Researcher: The target is a Heliorestis protein containing a Phage-Barnase-EndoU-ColicinE5/D-RelE like nuclease 3 domain: MKKRIFDPSSRDIQIVGELDLEKVKSLVGVQFPEATVYIYPGAIKHIKKKHADIFETHYFFIPEIIVAPDYIGKNPKEPASIELYKRLNPTLLVAVKLSPKGYLHLSSFYDLDNAEHKIQKRLRTGRIVPYK

The starting binder is a nanobody: QVQLVESGGGLVQPGGSLRLSCAASGIIFSAHNAGWYRQAPGKQRELVARSFRSGGTYYADSVKGRFTISRDNDKSTVYLQMNSLKPEDTAVYYCNIDEIDDWTGRVRESWGQGTQVTVSS

Predicted starting complex, target first:
Amino acid sequence: MKKRIFDPSSRDIQIVGELDLEKVKSLVGVQFPEATVYIYPGAIKHIKKKHADIFETHYFFIPEIIVAPDYIGKNPKEPASIELYKRLNPTLLVAVKLSPKGYLHLSSFYDLDNAEHKIQKRLRTGRIVPYK
Amino acid sequence: QVQLVESGGGLVQPGGSLRLSCAASGIIFSAHNAGWYRQAPGKQRELVARSFRSGGTYYADSVKGRFTISRDNDKSTVYLQMNSLKPEDTAVYYCNIDEIDDWTGRVRESWGQGTQVTVSS
């Protein structure tokens, strides 16, 4: 079992999961140098500033979203970034980005407003695909 | 307890080559990520190349095709082969180990003291 313990109060860089690189490449055409996804203390601080309520109640879902999202897509504004969607009531979005340091890291975490409408639209436009 | 010792720096003409080595002790080297960073005067330290414990590699765009990172787990050593050197590559080069605790998922950085590379006519 590849579950990672994630401590939101730690000042350390932490592993939060591993991507299936073959599936990511197959579904969205992005090739990353390594599967491990990290979370930095600064990203936790940033997320808490913008999305405190959802973070405090749902942060422990982050490893599950990374390993087994329902949908995957590319960030249209960030070529080295992907978006992972999971229906956990609410629908949650995790963004993962390749840093200049060569590490994949969690860059965003939030609940998706009007999720069913946005998912249907993004599926129609090809921004996201089912994670199969 | 982790010690990292870089070697192989020096003065070289443009177009020349150097090979940097970093010997690690006090860790199980194969269990961790290793990398090379560099810092030129007045600039921030930047990644040059990384060798992941999984076997993958990553290079900064500015060195792709010219530099090659490799590792020898039996010798606990990471190397940086630097070819087609340019004056812009002049910097202190630092070895880095990212220690991974698989139980906690925590990562801690360790650094060497650096080795000077100077590319000049």

Numbering is sequential along each chain. What does the site look like?

Modeller: All structures and outcomes here are computed, with no experimental confirmation. The site spans strands and loops. The binder's CDR3 makes backbone hydrogen bonds with target Ile13 and Ile15, while its CDR2 covers Pro33, Glu34 and Lys101 to Tyr103.

Researcher: What happens with Trp103Val and Val107Tyr in the binder?

Modeller: This mutant is predicted to bind much more weakly, with no reliable placement on the target. Binder Trp103 has no lasting contact, whereas Val107 hydrogen-bonds to target Ile13 through its backbone and rests against Ile13 and Tyr38. Tyrosine may be too bulky there, but either CDR3 substitution could be responsible.

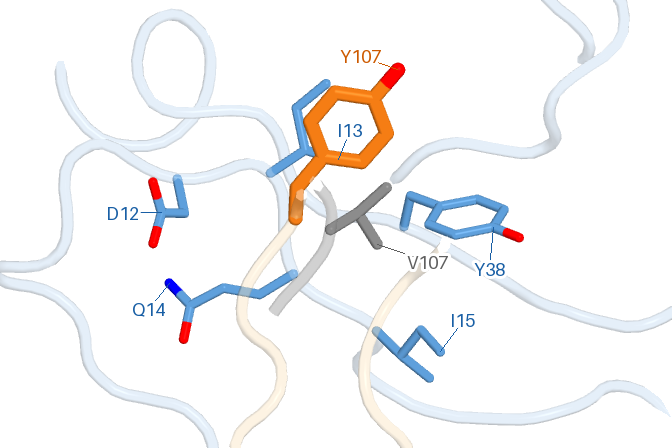
Val107Tyr overlaid on the earlier pose near target Ile13 and Tyr38, with the old side chain gray, the new one orange and target residues blue. The close-ups each come from a single predicted structure, whose polar contacts are dashed; a bond that most other predictions lack is treated as absent in the text.

Researcher: And Tyr58Asn with Arg108Pro?

Modeller: Predicted affinity is far lower, and the pose is uncertain. In CDR2, Tyr58 lies against target Pro33, Leu98, Lys101 and Gly102, a surface asparagine is probably too small to cover. Arg108 has no steady partner, though proline could distort CDR3.

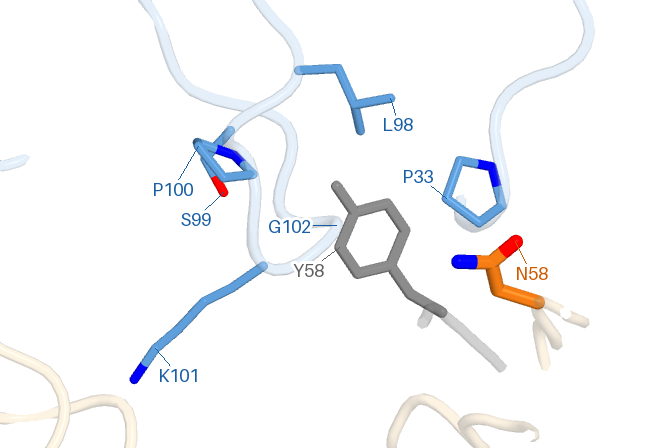
Tyr58Asn beside target Pro33, Leu98, Lys101 and Gly102.

Researcher: How about Arg53Asp with Gly105Phe?

Modeller: The predicted effect is strongly negative, leaving no dependable pose. Arg53 in CDR2 only grazes target Ile15, while Gly105 in CDR3 pairs with that residue's backbone. The charge reversal, the added bulk or both might be the cause.

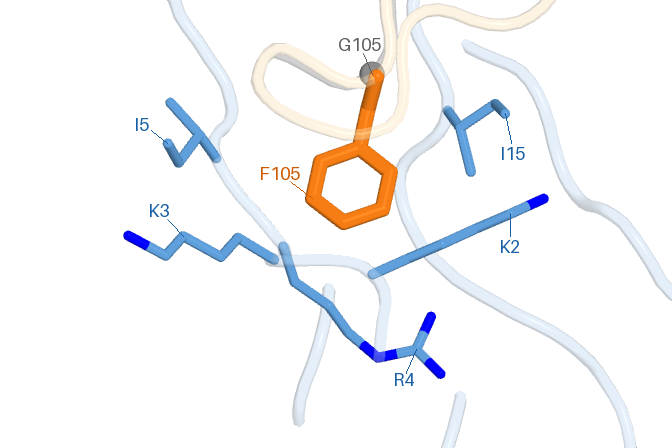
Gly105Phe near target Arg4, Ile5 and Ile15.

Researcher: What does Tyr58Arg do alone?

Modeller: It is predicted to bind far worse, without a settled position. This isolates binder position 58. A flexible, charged chain presumably cannot replace the flat ring against target Pro33 and Gly102, and Lys101 may repel it.

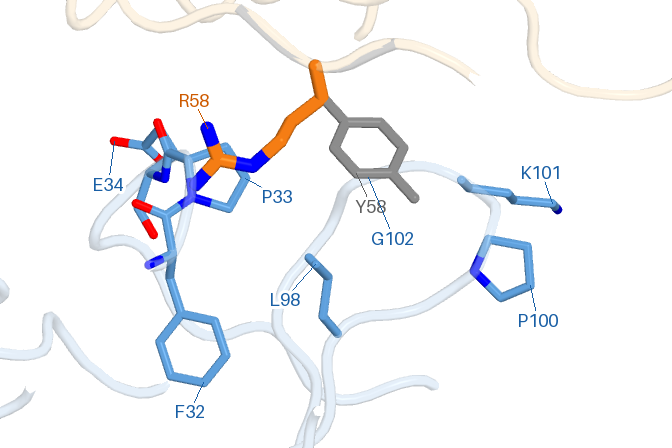
Tyr58Arg overlaid on the earlier pose near target Pro33, Lys101 and Gly102.

Researcher: And Arg108Asp?

Modeller: Predicted affinity drops sharply, and the placement is unreliable. Binder Arg108 has no persistent target contact, so contacts do not explain this. An extra negative charge near target Asp12 is one possibility.

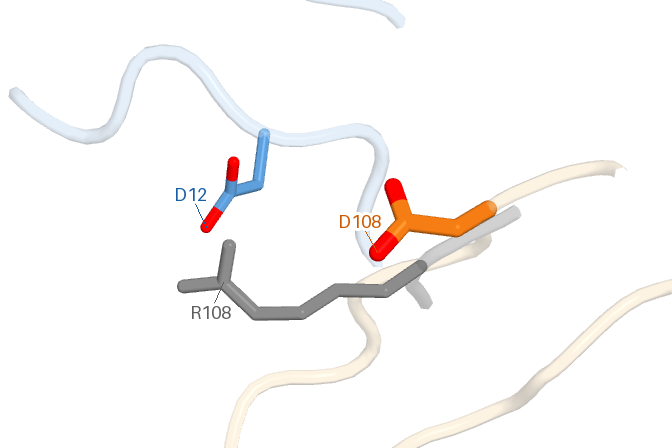
Arg108Asp with target Asp12.

Researcher: What about Phe52Gly with Ile100Val?

Modeller: The mutant is predicted to bind much worse, and its pose is unresolved. Phe52 in CDR2 nestles against target Pro33, Glu34 and Tyr103, and glycine removes that whole side chain. That seems costlier than trimming Ile100 in CDR3, which merely brushes target Ile15 and Tyr38, but the effects are not separated.

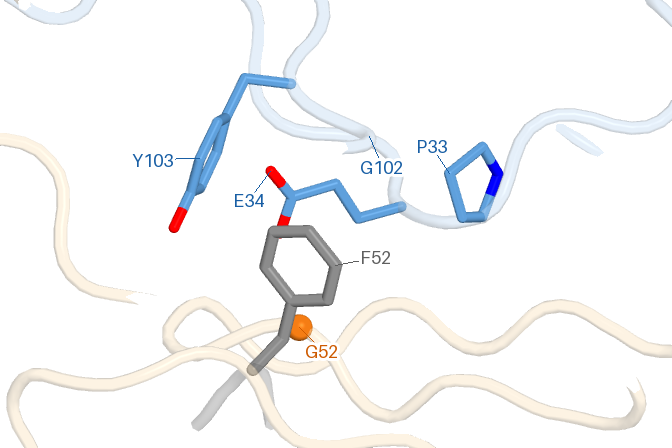
Phe52Gly beside target Pro33, Glu34 and Tyr103.

Researcher: Suppose those positions take Phe52Tyr and Ile100Leu?

Modeller: Predicted affinity is again far lower, with no trustworthy pose. Both substitutions are conservative. The added hydroxyl may fit poorly among target Pro33, Glu34 and Tyr103, or leucine's different branching may unsettle CDR3.

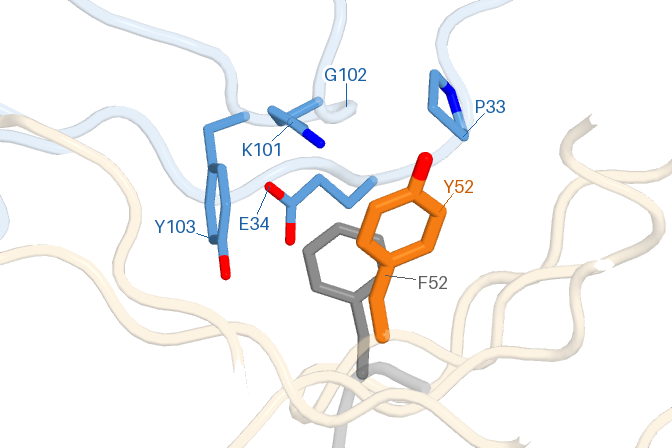
Phe52Tyr beside target Pro33, Glu34 and Tyr103.

Researcher: How does Arg50Trp with Gly105Thr fare?

Modeller: It is predicted to bind more weakly, and its position is doubtful. Arg50 in CDR2 hydrogen-bonds to target Tyr103 and the Lys101 backbone, which a rigid tryptophan may be unable to do. Threonine could also disturb the backbone pairing with target Ile15.

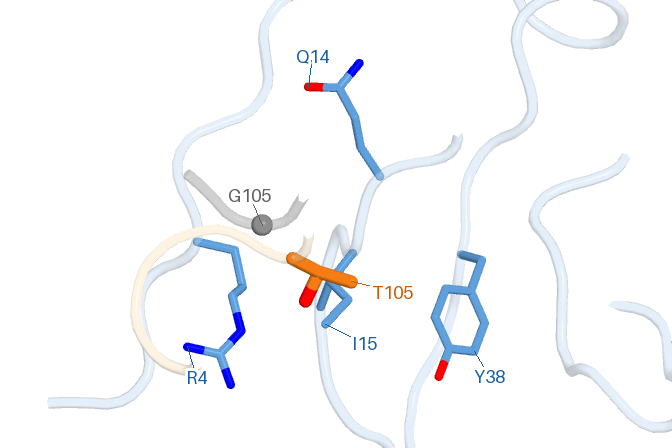
Gly105Thr overlaid on the earlier pose near target Arg4, Gln14 and Ile15.

Researcher: And Asn33Pro with Gly105Glu?

Modeller: The predicted effect is large and negative, with no convincing pose. Asn33 in CDR1 hydrogen-bonds to target Tyr38 and Tyr103, and proline's side chain cannot do that. Glutamate also brings a charge near the nonpolar target Ile15, so either could contribute.

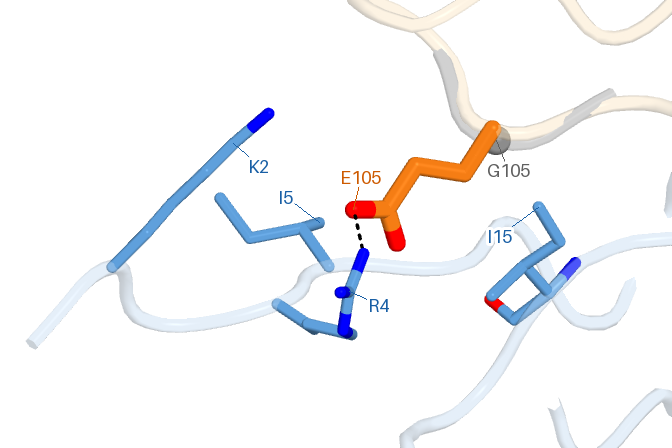
Gly105Glu near target Arg4, Ile5 and Ile15.

Researcher: What of Tyr58Ala with Arg106Glu?

Modeller: This mutant is predicted to bind far more weakly and cannot be placed with confidence. Alanine removes the ring covering target Pro33 and Gly102. In CDR3, Arg106 forms a salt bridge with target Asp7 and touches Asp12, both of which would likely repel glutamate.

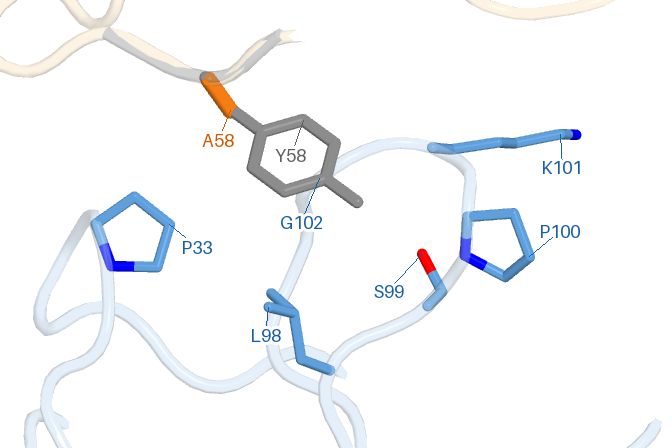
Tyr58Ala overlaid on the earlier pose near target Pro33, Lys101 and Gly102.

Researcher: And Arg106Lys?

Modeller: It is predicted to bind more tightly and becomes the working design. Lysine keeps the contact with target Asp12 and moves the salt bridge there from Asp7. The shorter positive side chain seems better matched to that aspartate.

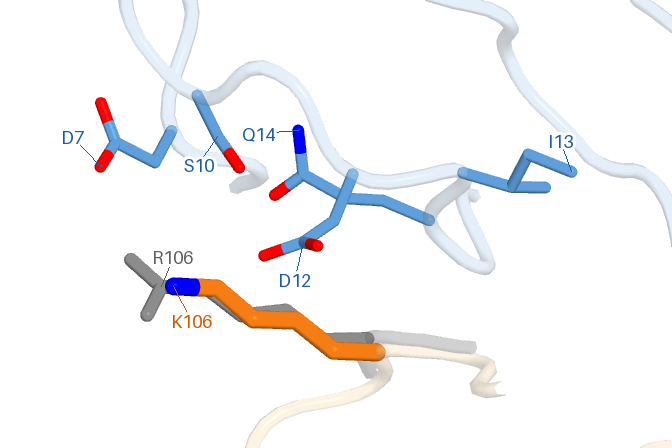
Arg106Lys with target Asp7 and Asp12.

Researcher: What do Arg50Asn and Asp98Val do on that background?

Modeller: Predicted affinity is much higher, so both join the working design. Asn50 keeps the hydrogen bond to the target's Lys101 backbone. Positions 50 and 98, the latter in CDR3, both give up hydrogen bonds and close packing with target Tyr103, which Val98 only skims. Meanwhile, binder Tyr37 gains contact with target Lys101, Phe52 with Gly102, and Ile100 with Ile15. The more compact pair may let the surfaces settle closer.

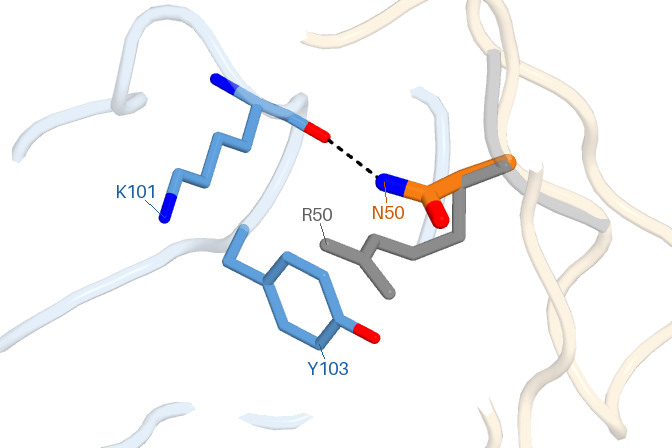
Arg50Asn beside target Lys101 and Tyr103.

Researcher: How about Thr57Ile with Tyr58His?

Modeller: Predicted affinity is essentially unchanged, and the working design stays as it is. In CDR2, Ile57 grazes target Pro33 just as threonine does. His58 retains the contacts with target Pro33, Lys101 and Gly102 and adds hydrogen bonds to the Pro100 and Gly102 backbones, without a net gain for the pair. A flat ring may be what matters here.

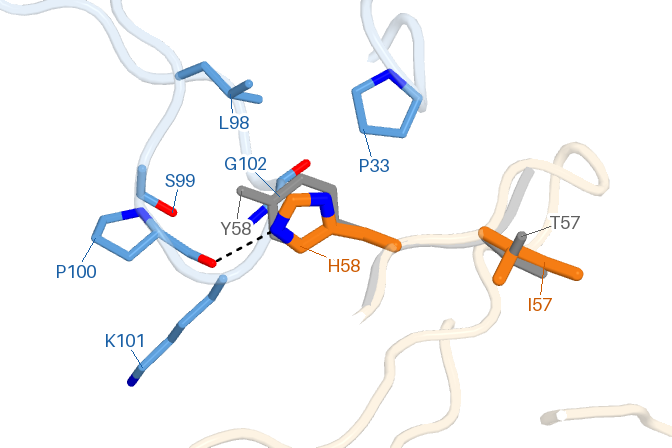
Tyr58His and Thr57Ile near target Pro33, Pro100, Lys101 and Gly102.

Researcher: What if Asn50Arg restores the arginine?

Modeller: The mutant is predicted to bind far worse, so Asn50 stays. Arginine keeps its bond to the target's Lys101 backbone and recovers its hydrogen bond and packing with Tyr103, while binder Ser54 gains a bond to target Glu34. However, binder Tyr37 loses target Lys101, and Phe52 loses Gly102. The long side chain may prop the surfaces apart. Asn50 therefore matters alongside Val98, whose own contribution remains unclear.

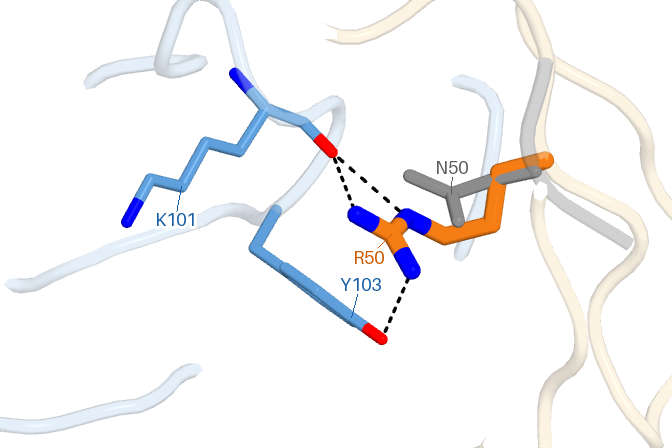
Asn50Arg beside target Lys101 and Tyr103.

Researcher: And Trp103Tyr with Gly105Leu?

Modeller: The predicted effect is positive, and both enter the working design. Leu105 preserves the backbone bond to target Ile15 and adds packing against Arg4, Ile5, Phe6 and Ile15, a largely nonpolar patch that should suit leucine. The binder's new Tyr103 only brushes target Arg4, as tryptophan does in the preceding design, and binder Arg53 gains a salt bridge with target Glu18. Leucine looks the likelier contributor, although it is not isolated.

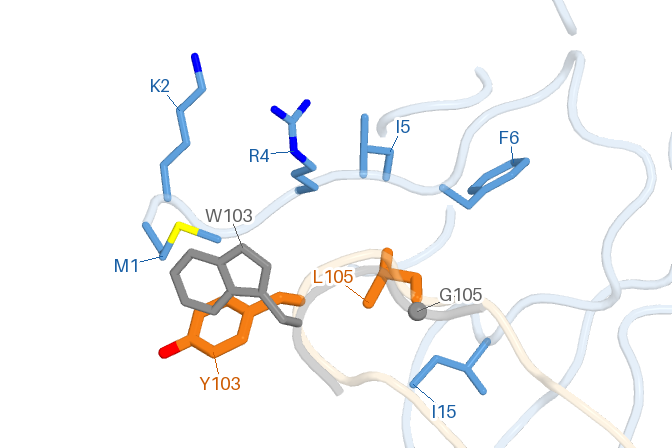
Gly105Leu and Trp103Tyr near target Arg4, Ile5, Phe6 and Ile15.

Researcher: Which design is best overall?

Modeller: That one, carrying Arg50Asn, Asp98Val, Trp103Tyr, Gly105Leu and Arg106Lys. It has a confident modelled interface and is predicted to bind much more tightly than the start: QVQLVESGGGLVQPGGSLRLSCAASGIIFSAHNAGWYRQAPGKQRELVANSFRSGGTYYADSVKGRFTISRDNDKSTVYLQMNSLKPEDTAVYYCNIVEIDDYTLKVRESWGQGTQVTVSS

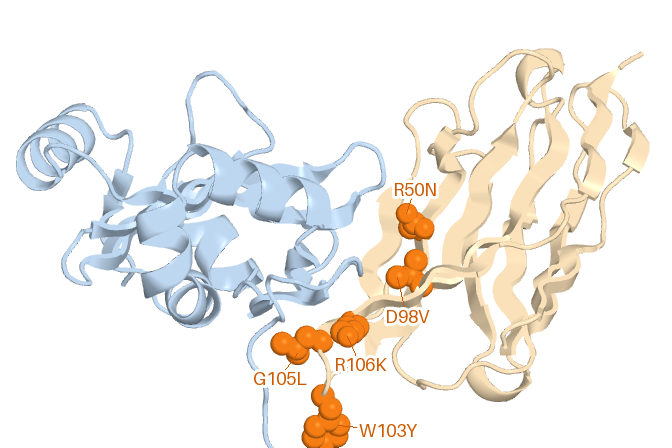
The final complex, with the target pale blue, the binder pale orange and side chains that differ from the start as orange spheres.

Researcher: So what does this target want from a binder?

Modeller: In CDR3, the predictions favor backbone pairing with target Ile13 and Ile15, nonpolar side chains such as Ile100, Leu105 and Val107, and Lys106 facing target Asp12. In CDR2, they favor a compact, polar Asn50, paired with Val98, and rings at 52 and 58 over target Pro33 and Gly102. The best design also uses binder Asn33 to hydrogen-bond with target Tyr38 and Tyr103, Arg53 to reach Glu18, and framework Tyr37 and Leu47 to contact Lys101.

They argue against arginine at binder position 58, arginine at 50 alongside Val98, and aspartate at 108. Evidence from paired substitutions also cautions, less firmly, against shrinking the rings, altering Phe52, enlarging Val107, introducing proline at 33, or placing acidic side chains at 53, 105 or 106.